A binder for this tail protein faces a mixed surface, where leucine, isoleucine, methionine and aromatic side chains lie among arginines and glutamines, mostly on helices. The chemical problem is to cover the greasy patches without stranding the polar groups beside them away from water.

The target sequence is: MKTAKDLLERASILLLDEGFTRWTLAELCKWINDGQLEIVIQKPSATARTVNLTMVEGTLQSIPAGYNSILRPVRNVRGEQSDRLPRKVITVAAAEGINSIMPGWHDPYSAPFKQQVAHFIFDEANPRQFYVYPGNNGTGIIEAVLSANPQEVTPKGDPLELESYDVPLGIEDIYFPALTYFVMYRAFAKDTQYAGSAQRATMFYQQFANALGIQVTVETNMSPNVKAGVGGAAVGVDQ

The starting design, a 70-residue helical minibinder, is: NSDAEDLQEWVEELKELARRLLKKYKDDPEAVKLAEKALKKLDDADADNFQDLIQAAFEVIEMLEEIFER

Here is the predicted structure of the unmutated complex.
Amino acid sequence: MKTAKDLLERASILLLDEGFTRWTLAELCKWINDGQLEIVIQKPSATARTVNLTMVEGTLQSIPAGYNSILRPVRNVRGEQSDRLPRKVITVAAAEGINSIMPGWHDPYSAPFKQQVAHFIFDEANPRQFYVYPGNNGTGIIEAVLSANPQEVTPKGDPLELESYDVPLGIEDIYFPALTYFVMYRAFAKDTQYAGSAQRATMFYQQFANALGIQVTVETNMSPNVKAGVGGAAVGVDQ
Amino acid sequence: NSDAEDLQEWVEELKELARRLLKKYKDDPEAVKLAEKALKKLDDADADNFQDLIQAAFEVIEMLEEIFER
């Protein structure tokens, strides 16, 4: 399992700054945390967890703290632990369809609230909320896939000591290269006063995006010079 | 500028890193092979071709990352 220490060590070597004199451990760690959030924003499934959600009375439901969005429902379940017996499946529905067929579905006197969920309705405006039909009587439990907030990396002990960062990262190891590229991007973006840093930052951001499988459009001033094949000749200056 | 000079400087820094890894991992034949391959890739890159330099740099970073996984 990769740790923040592992990433800080790799970054320090790639940056040729193993003493953390140009980029401090605290600053690099902040960029680790920024990168974890960016990964989850771009790819919410990166922290996907299957959890049991206990319903509240009504149609409107919320996800618990520690999660940023609900990705999909799975099924109704009977208990909170080890309930392996399947209950009714849940189908995703659009509110517009339910509004047409059962316009009173939010009102328990028009549409009785029940224990099991038949339909799940995403709230497109608020990813931390969703609706269920029938409205729940407050005793239902569903299995759902949620996107968790990545665990924040915080040093345990002296923040000036690399060993204090021997703590787990908040993302899976398969994202370790992407997270490293993000930290490199931020390091070179900060240091734009040196020749080459802005170009390196752009390249690392592109590699971060490529590692996540997302398309990023980046305009670069170098493409025309490379096409011409005369990099040195275009240096310049005519007057 | 500029951009080509930037990339050439970056290539030289990657060569230095590869040389440091050769010394550090001298007792690991697979790591030595990767570091030597990285140096050759950087030496073979066309210094006047921006795309060739970029591709070489990131191919080398991937080779160095394989060394780090050891």

Every structure and binding effect here is computed, and none is measured. Each candidate makes swaps in the binder and is compared with the baseline, the best design so far.

## Candidate 1

The prediction is that D3P+L7M+F58M strengthens binding. The starting design has no reliable placement on the target, but this one does. On the binder's first helix, P3 rests against target Q199 and M7 grazes it. On the third helix, M58 lies against target M203 and Q207, where a flexible methionine may fit more easily than a rigid ring. No swap can be credited alone, and all three enter the baseline.

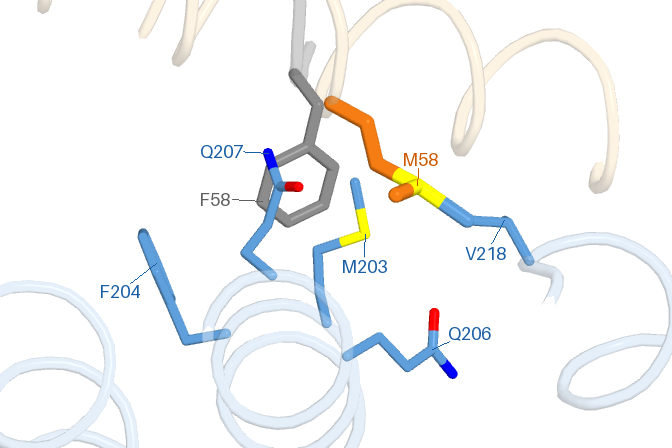
F58M near target M203, F204, Q206 and Q207, with the old side chain gray, the new one orange and target residues blue. Throughout, dashed lines are the polar contacts of just the one model drawn; the text counts only contacts that most of the models share.

## Candidate 2

Upon P3N+E13M+R20E, the complex is predicted to form less readily. In the baseline, binder P3 touches target Q199, while binder E13 and R20 form salt bridges with target R200 and E18. The swaps remove one of those charges and reverse the other, and no dependable pose remains. Lost charge pairing is a plausible cause, though N3 may contribute. The baseline stays.

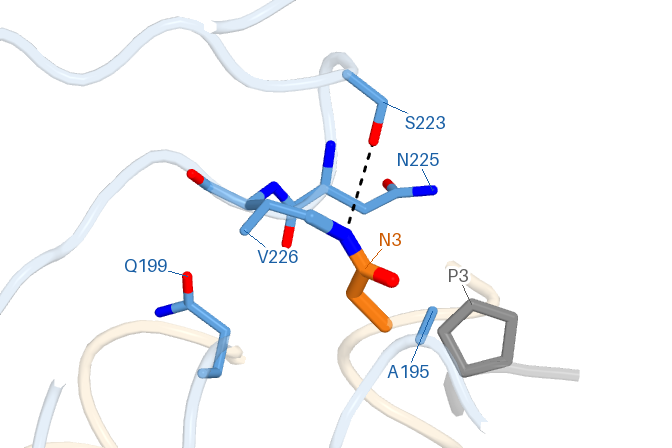
P3N near target A195 and Q199.

## Candidate 3

Predicted binding under Q51W is impaired. Binder Q51, on the third helix, has no lasting contact with the target, yet with tryptophan there the model cannot settle on a placement. The contacts do not explain this, and the swap is dropped.

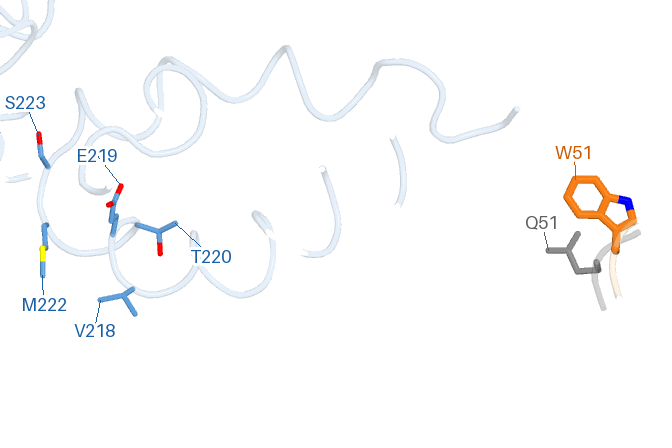
Q51W near target V218, E219, T220 and M222.

## Candidate 4

Relative to the baseline, R20M+Q51D+E69D lowers predicted affinity, and the pose becomes uncertain. Methionine cannot keep the salt bridge from binder position 20 to target E18. Binder E69, near the end of the third helix, pairs with target K2 and R10, and the shorter aspartate may not reach them. With Q51D also present, the cause stays open. None is kept.

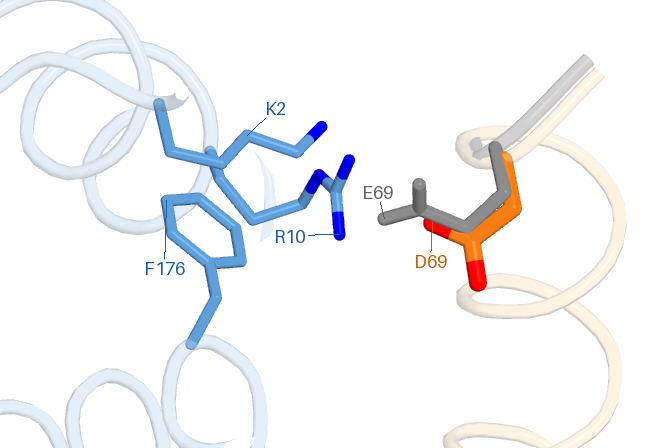
E69D near target K2, R10 and F176.

## Candidate 5

The model suggests that P3I leaves binding about unchanged. Binder P3 leans on target Q199, whereas I3 leans on A195. Binder D6 gains a hydrogen bond to the backbone of target G196, while binder M58 stops packing against target Q207. These changes may roughly cancel, and proline stays.

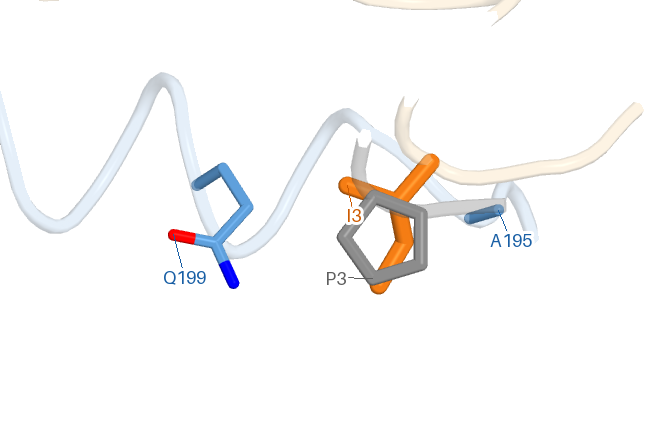
P3I near target A195 and Q199.

## Candidate 6

Upon W10I+L17W+M58G, the modelled complex forms far less readily, with no trustworthy pose. All three positions provide packing in the baseline: binder W10 against target R200, M203 and F204, binder L17 against target I13, L14 and L16, and binder M58 against target M203 and Q207. Glycine removes a side chain and tends to destabilize helices, while tryptophan may crowd the space that leucine fills. The blame cannot be divided, and all are discarded.

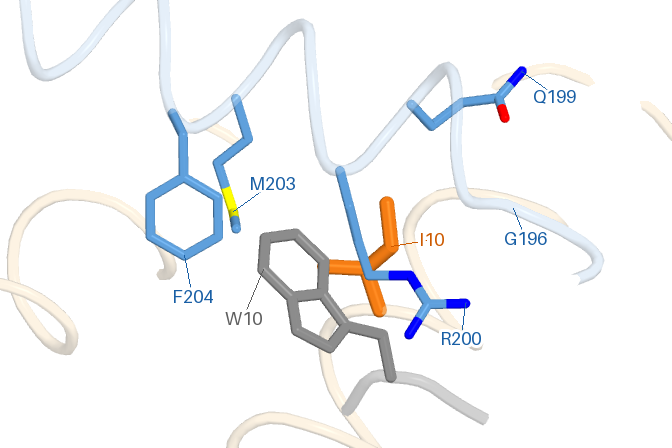
W10I near target R200, M203 and F204.

## Candidate 7

Computed binding under W10H is improved. The smaller ring, on the first helix, still meets target R200 and M203 but gives up F204. Binder D6 also loses its salt bridge to target R200. In exchange, the third helix gains packing, with binder F50 on target Q199, I61 on Q207 and E65 on R10. A compact ring may let both helices settle against the target. H10 joins the baseline.

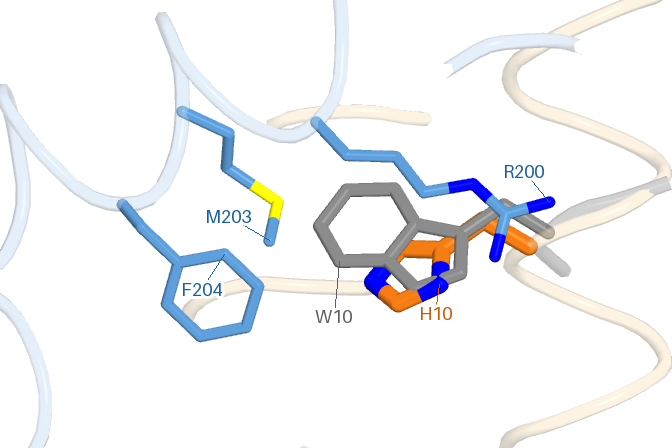
W10H near target R200, M203 and F204.

## Candidate 8

Against the baseline, I61V+F68Y+E69L lowers expected affinity. The binder adopts a different pose, in which position 61 leaves target Y181, M203, F204 and Q207 for R10, I13 and L14, the patch that binder F68 covers in the baseline. Binder Y68 touches target I13 and hydrogen bonds to E18, while binder L69 lacks the salt bridges to target K2 and R10. Losing that charged anchor may let the helix slide, though no swap is isolated. The baseline stands.

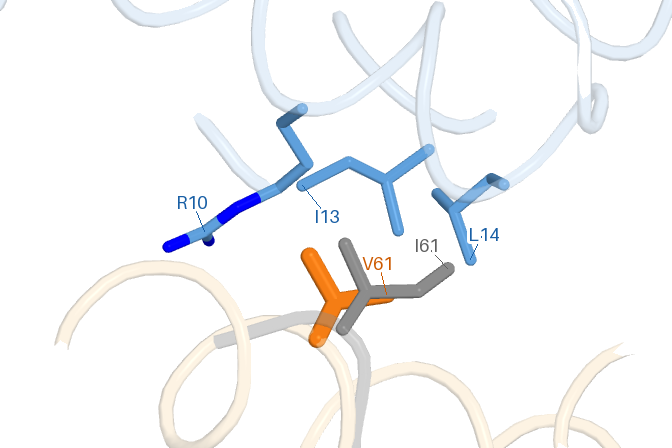
I61V near target R10, I13 and L14, with the old binder laid onto the new pose.

## Candidate 9

The prediction is that F50L strengthens binding greatly. Binder F50 packs against target Q199, while L50 only brushes it, and the gains appear across on the first helix. Binder D6 recovers its salt bridge with target R200, binder M7 packs on that arginine, and binder L17 gains contact with target L16. Perhaps the phenyl ring props the binder away from a closer fit, so a swap needs judging across the whole interface. L50 is carried forward.

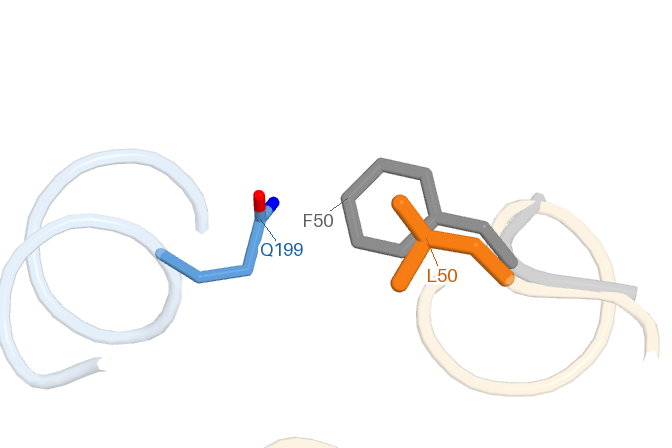
F50L near target Q199.

## Candidate 10

Upon N1M+L17E+I61Y, the complex is expected to form much less readily, and no clear placement survives. Binder N1 only skims target A195, but L17 covers target I13, L14 and L16, and I61 sits against target Y181 and F204. Burying glutamate among aliphatic side chains is costly, and tyrosine may be too large for the space at 61. Either could account for the result, and nothing is kept.

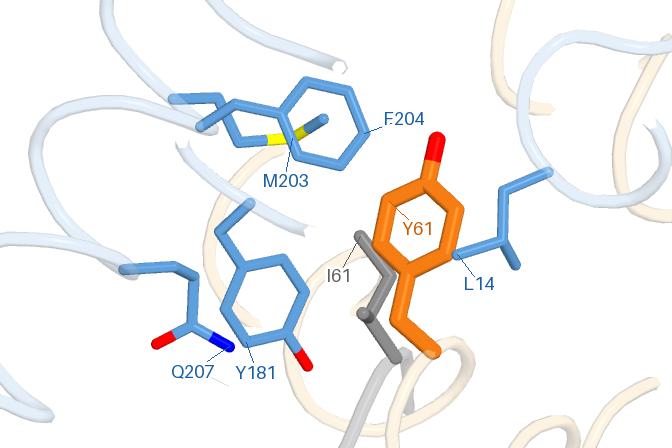
I61Y near target L14, Y181, M203 and F204.

## Candidate 11

Modelled binding under E13D is impaired. Like glutamate, binder D13 touches target L16 and pairs with R200. Elsewhere, binder F68 gains target L14, but binder M7 loses target R200 and the bridge from binder R20 to target E18 disappears. The shorter side chain may shift the first helix to keep its charge paired, and aspartate is also a poorer helix former. E13 stays.

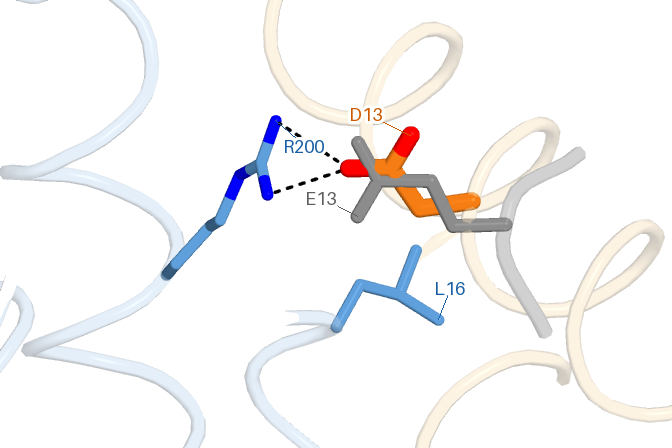
E13D near target L16 and R200.

## Candidate 12

Compared with the baseline, D6E+E13D+L50H sharply lowers predicted affinity. Binder E6 touches target G196 and Q199 but lacks the salt bridge that D6 makes to R200. Binder D13 keeps its contacts and adds a hydrogen bond to target Y194, and binder H50 packs on and hydrogen bonds to target Q199. The changes elsewhere repeat those of E13D alone. The larger drop therefore suggests a further cost from the lost bridge, the ring at 50, or both. The baseline is unchanged.

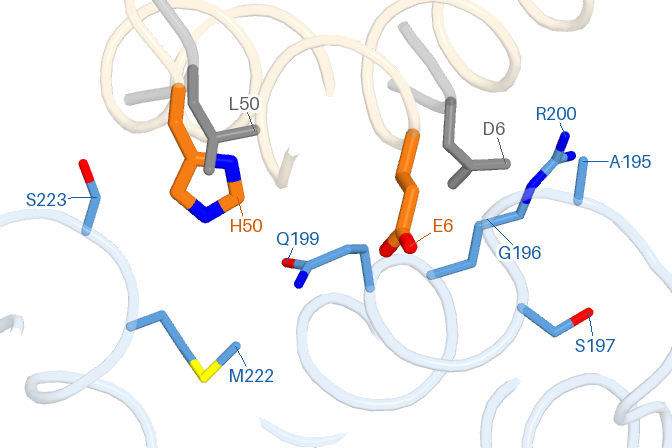
D6E and L50H near target G196, Q199 and R200.

## Candidate 13

The model suggests that E65Q leaves binding essentially unchanged. Binder Q65, on the third helix, still lies against target R10, with a hydrogen bond replacing the salt bridge, while binder M7 loses contact with target R200. A polar partner of this length seems sufficient, perhaps because binder E69 already offers R10 a negative charge. E65 remains.

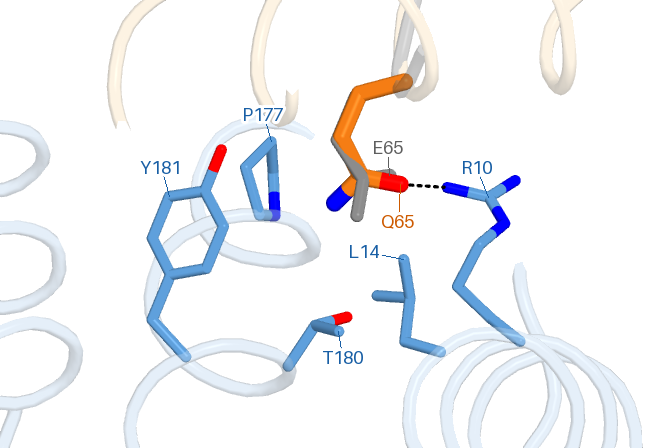
E65Q near target R10, L14 and Y181.

## Candidate 14

Upon P3W, the complex is predicted to form far less readily. Tryptophan, like proline, only grazes target Q199, so its large surface buys no new packing. Binder M7 loses target R200, but that also happens with the neutral E65Q, so the contacts do not explain a drop this large. P3 stays.

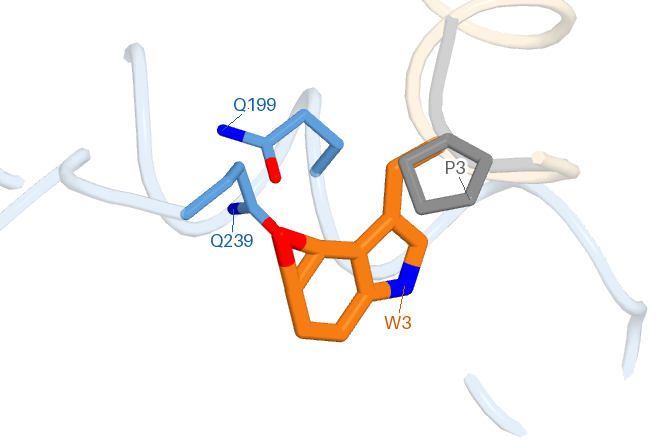
P3W near target Q199 and Q239.

## Candidate 15

Expected binding under I54Y+M58T+I61S is severely impaired, and the pose is no longer reliable. These positions form a stripe along the binder's third helix: I54 meets target M203, M58 meets M203, Q206 and Q207, and I61 meets Y181 and F204. A bulky ring followed by short polar side chains probably spoils the fit to this largely hydrophobic surface. The effects cannot be separated, and all are dropped.

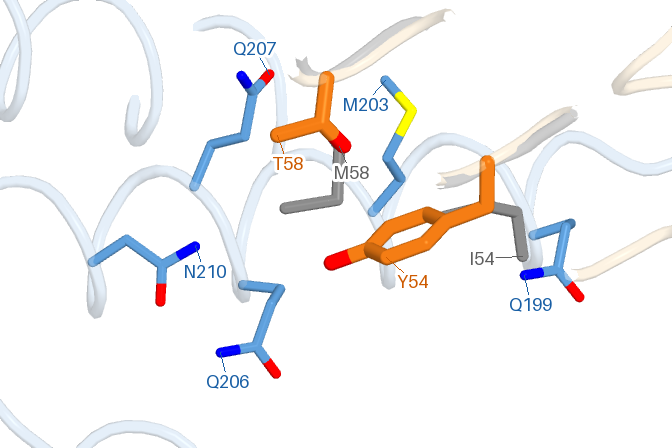
M58T and I54Y near target Q199, M203, Q206 and Q207, with the variant laid onto the earlier design's pose.

## Candidate 16

Relative to the baseline, F68L raises predicted affinity. Leucine keeps phenylalanine's packing on target R10 and I13, and binder E65 gains a hydrogen bond to target Y181. The smaller side chain may let this end of the third helix sit more snugly. The gain comes even though binder M7 loses target R200 and binder R20 loses target E18, so neither contact appears essential. L68 is kept.

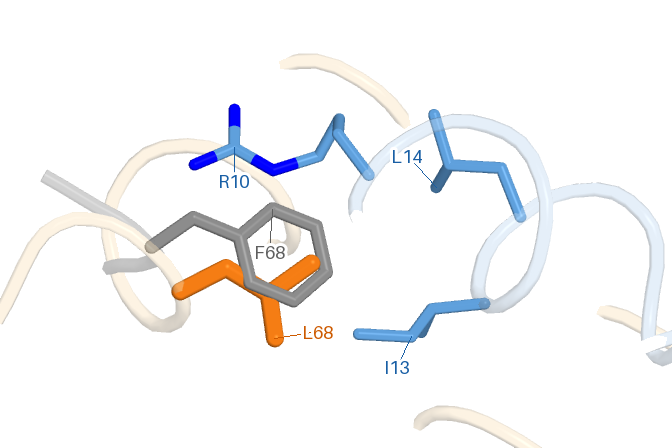
F68L near target R10, I13 and L14.

## What the target wants

The best design carries D3P+L7M+W10H+F50L+F58M+F68L. It has a confidently modelled interface and is predicted to bind far better than the start.

Its sequence is: NSPAEDMQEHVEELKELARRLLKKYKDDPEAVKLAEKALKKLDDADADNLQDLIQAAMEVIEMLEEILER

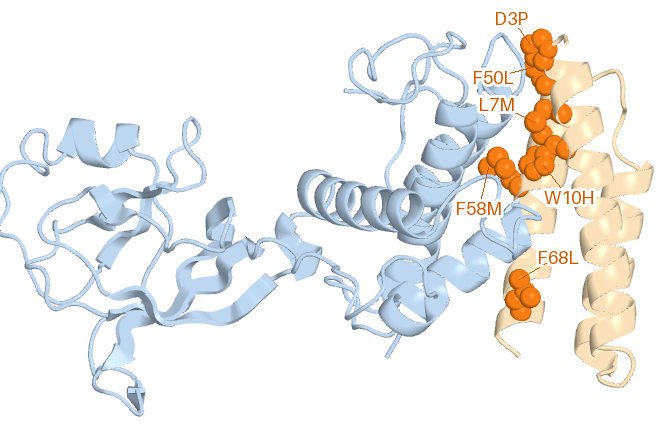
The whole final complex, with the target pale blue, the binder pale orange and side chains that differ from the start as orange spheres.

The predictions favor medium-sized nonpolar side chains along the binder's third helix. L50 and I54 cover target Q199 and M203, M58 and I61 cover M203, Q207 and F204, and L68 covers R10 and I13. On the first helix, binder M7 meets target Q199, L17 covers I13, L14 and L16, and the compact H10 ring lies against R200, M203 and F204. The clearest evidence concerns size, since trimming a large aromatic at binder position 10, 50 or 68 improves predicted binding each time.

Around this core, the predictions favor acids facing the target's basic residues. Binder D6 and E13 pair with target R200, with glutamate preferred to aspartate at 13. Binder E69 pairs with target K2 and R10, and position 65 serves R10 about equally as glutamate or glutamine.

They disfavor tryptophan at binder positions 3 and 51, although 3 accepts proline or isoleucine. They also argue against charge or extra bulk at 17 and against breaking up the stripe at 54, 58 and 61, though those warnings rest only on combined swaps.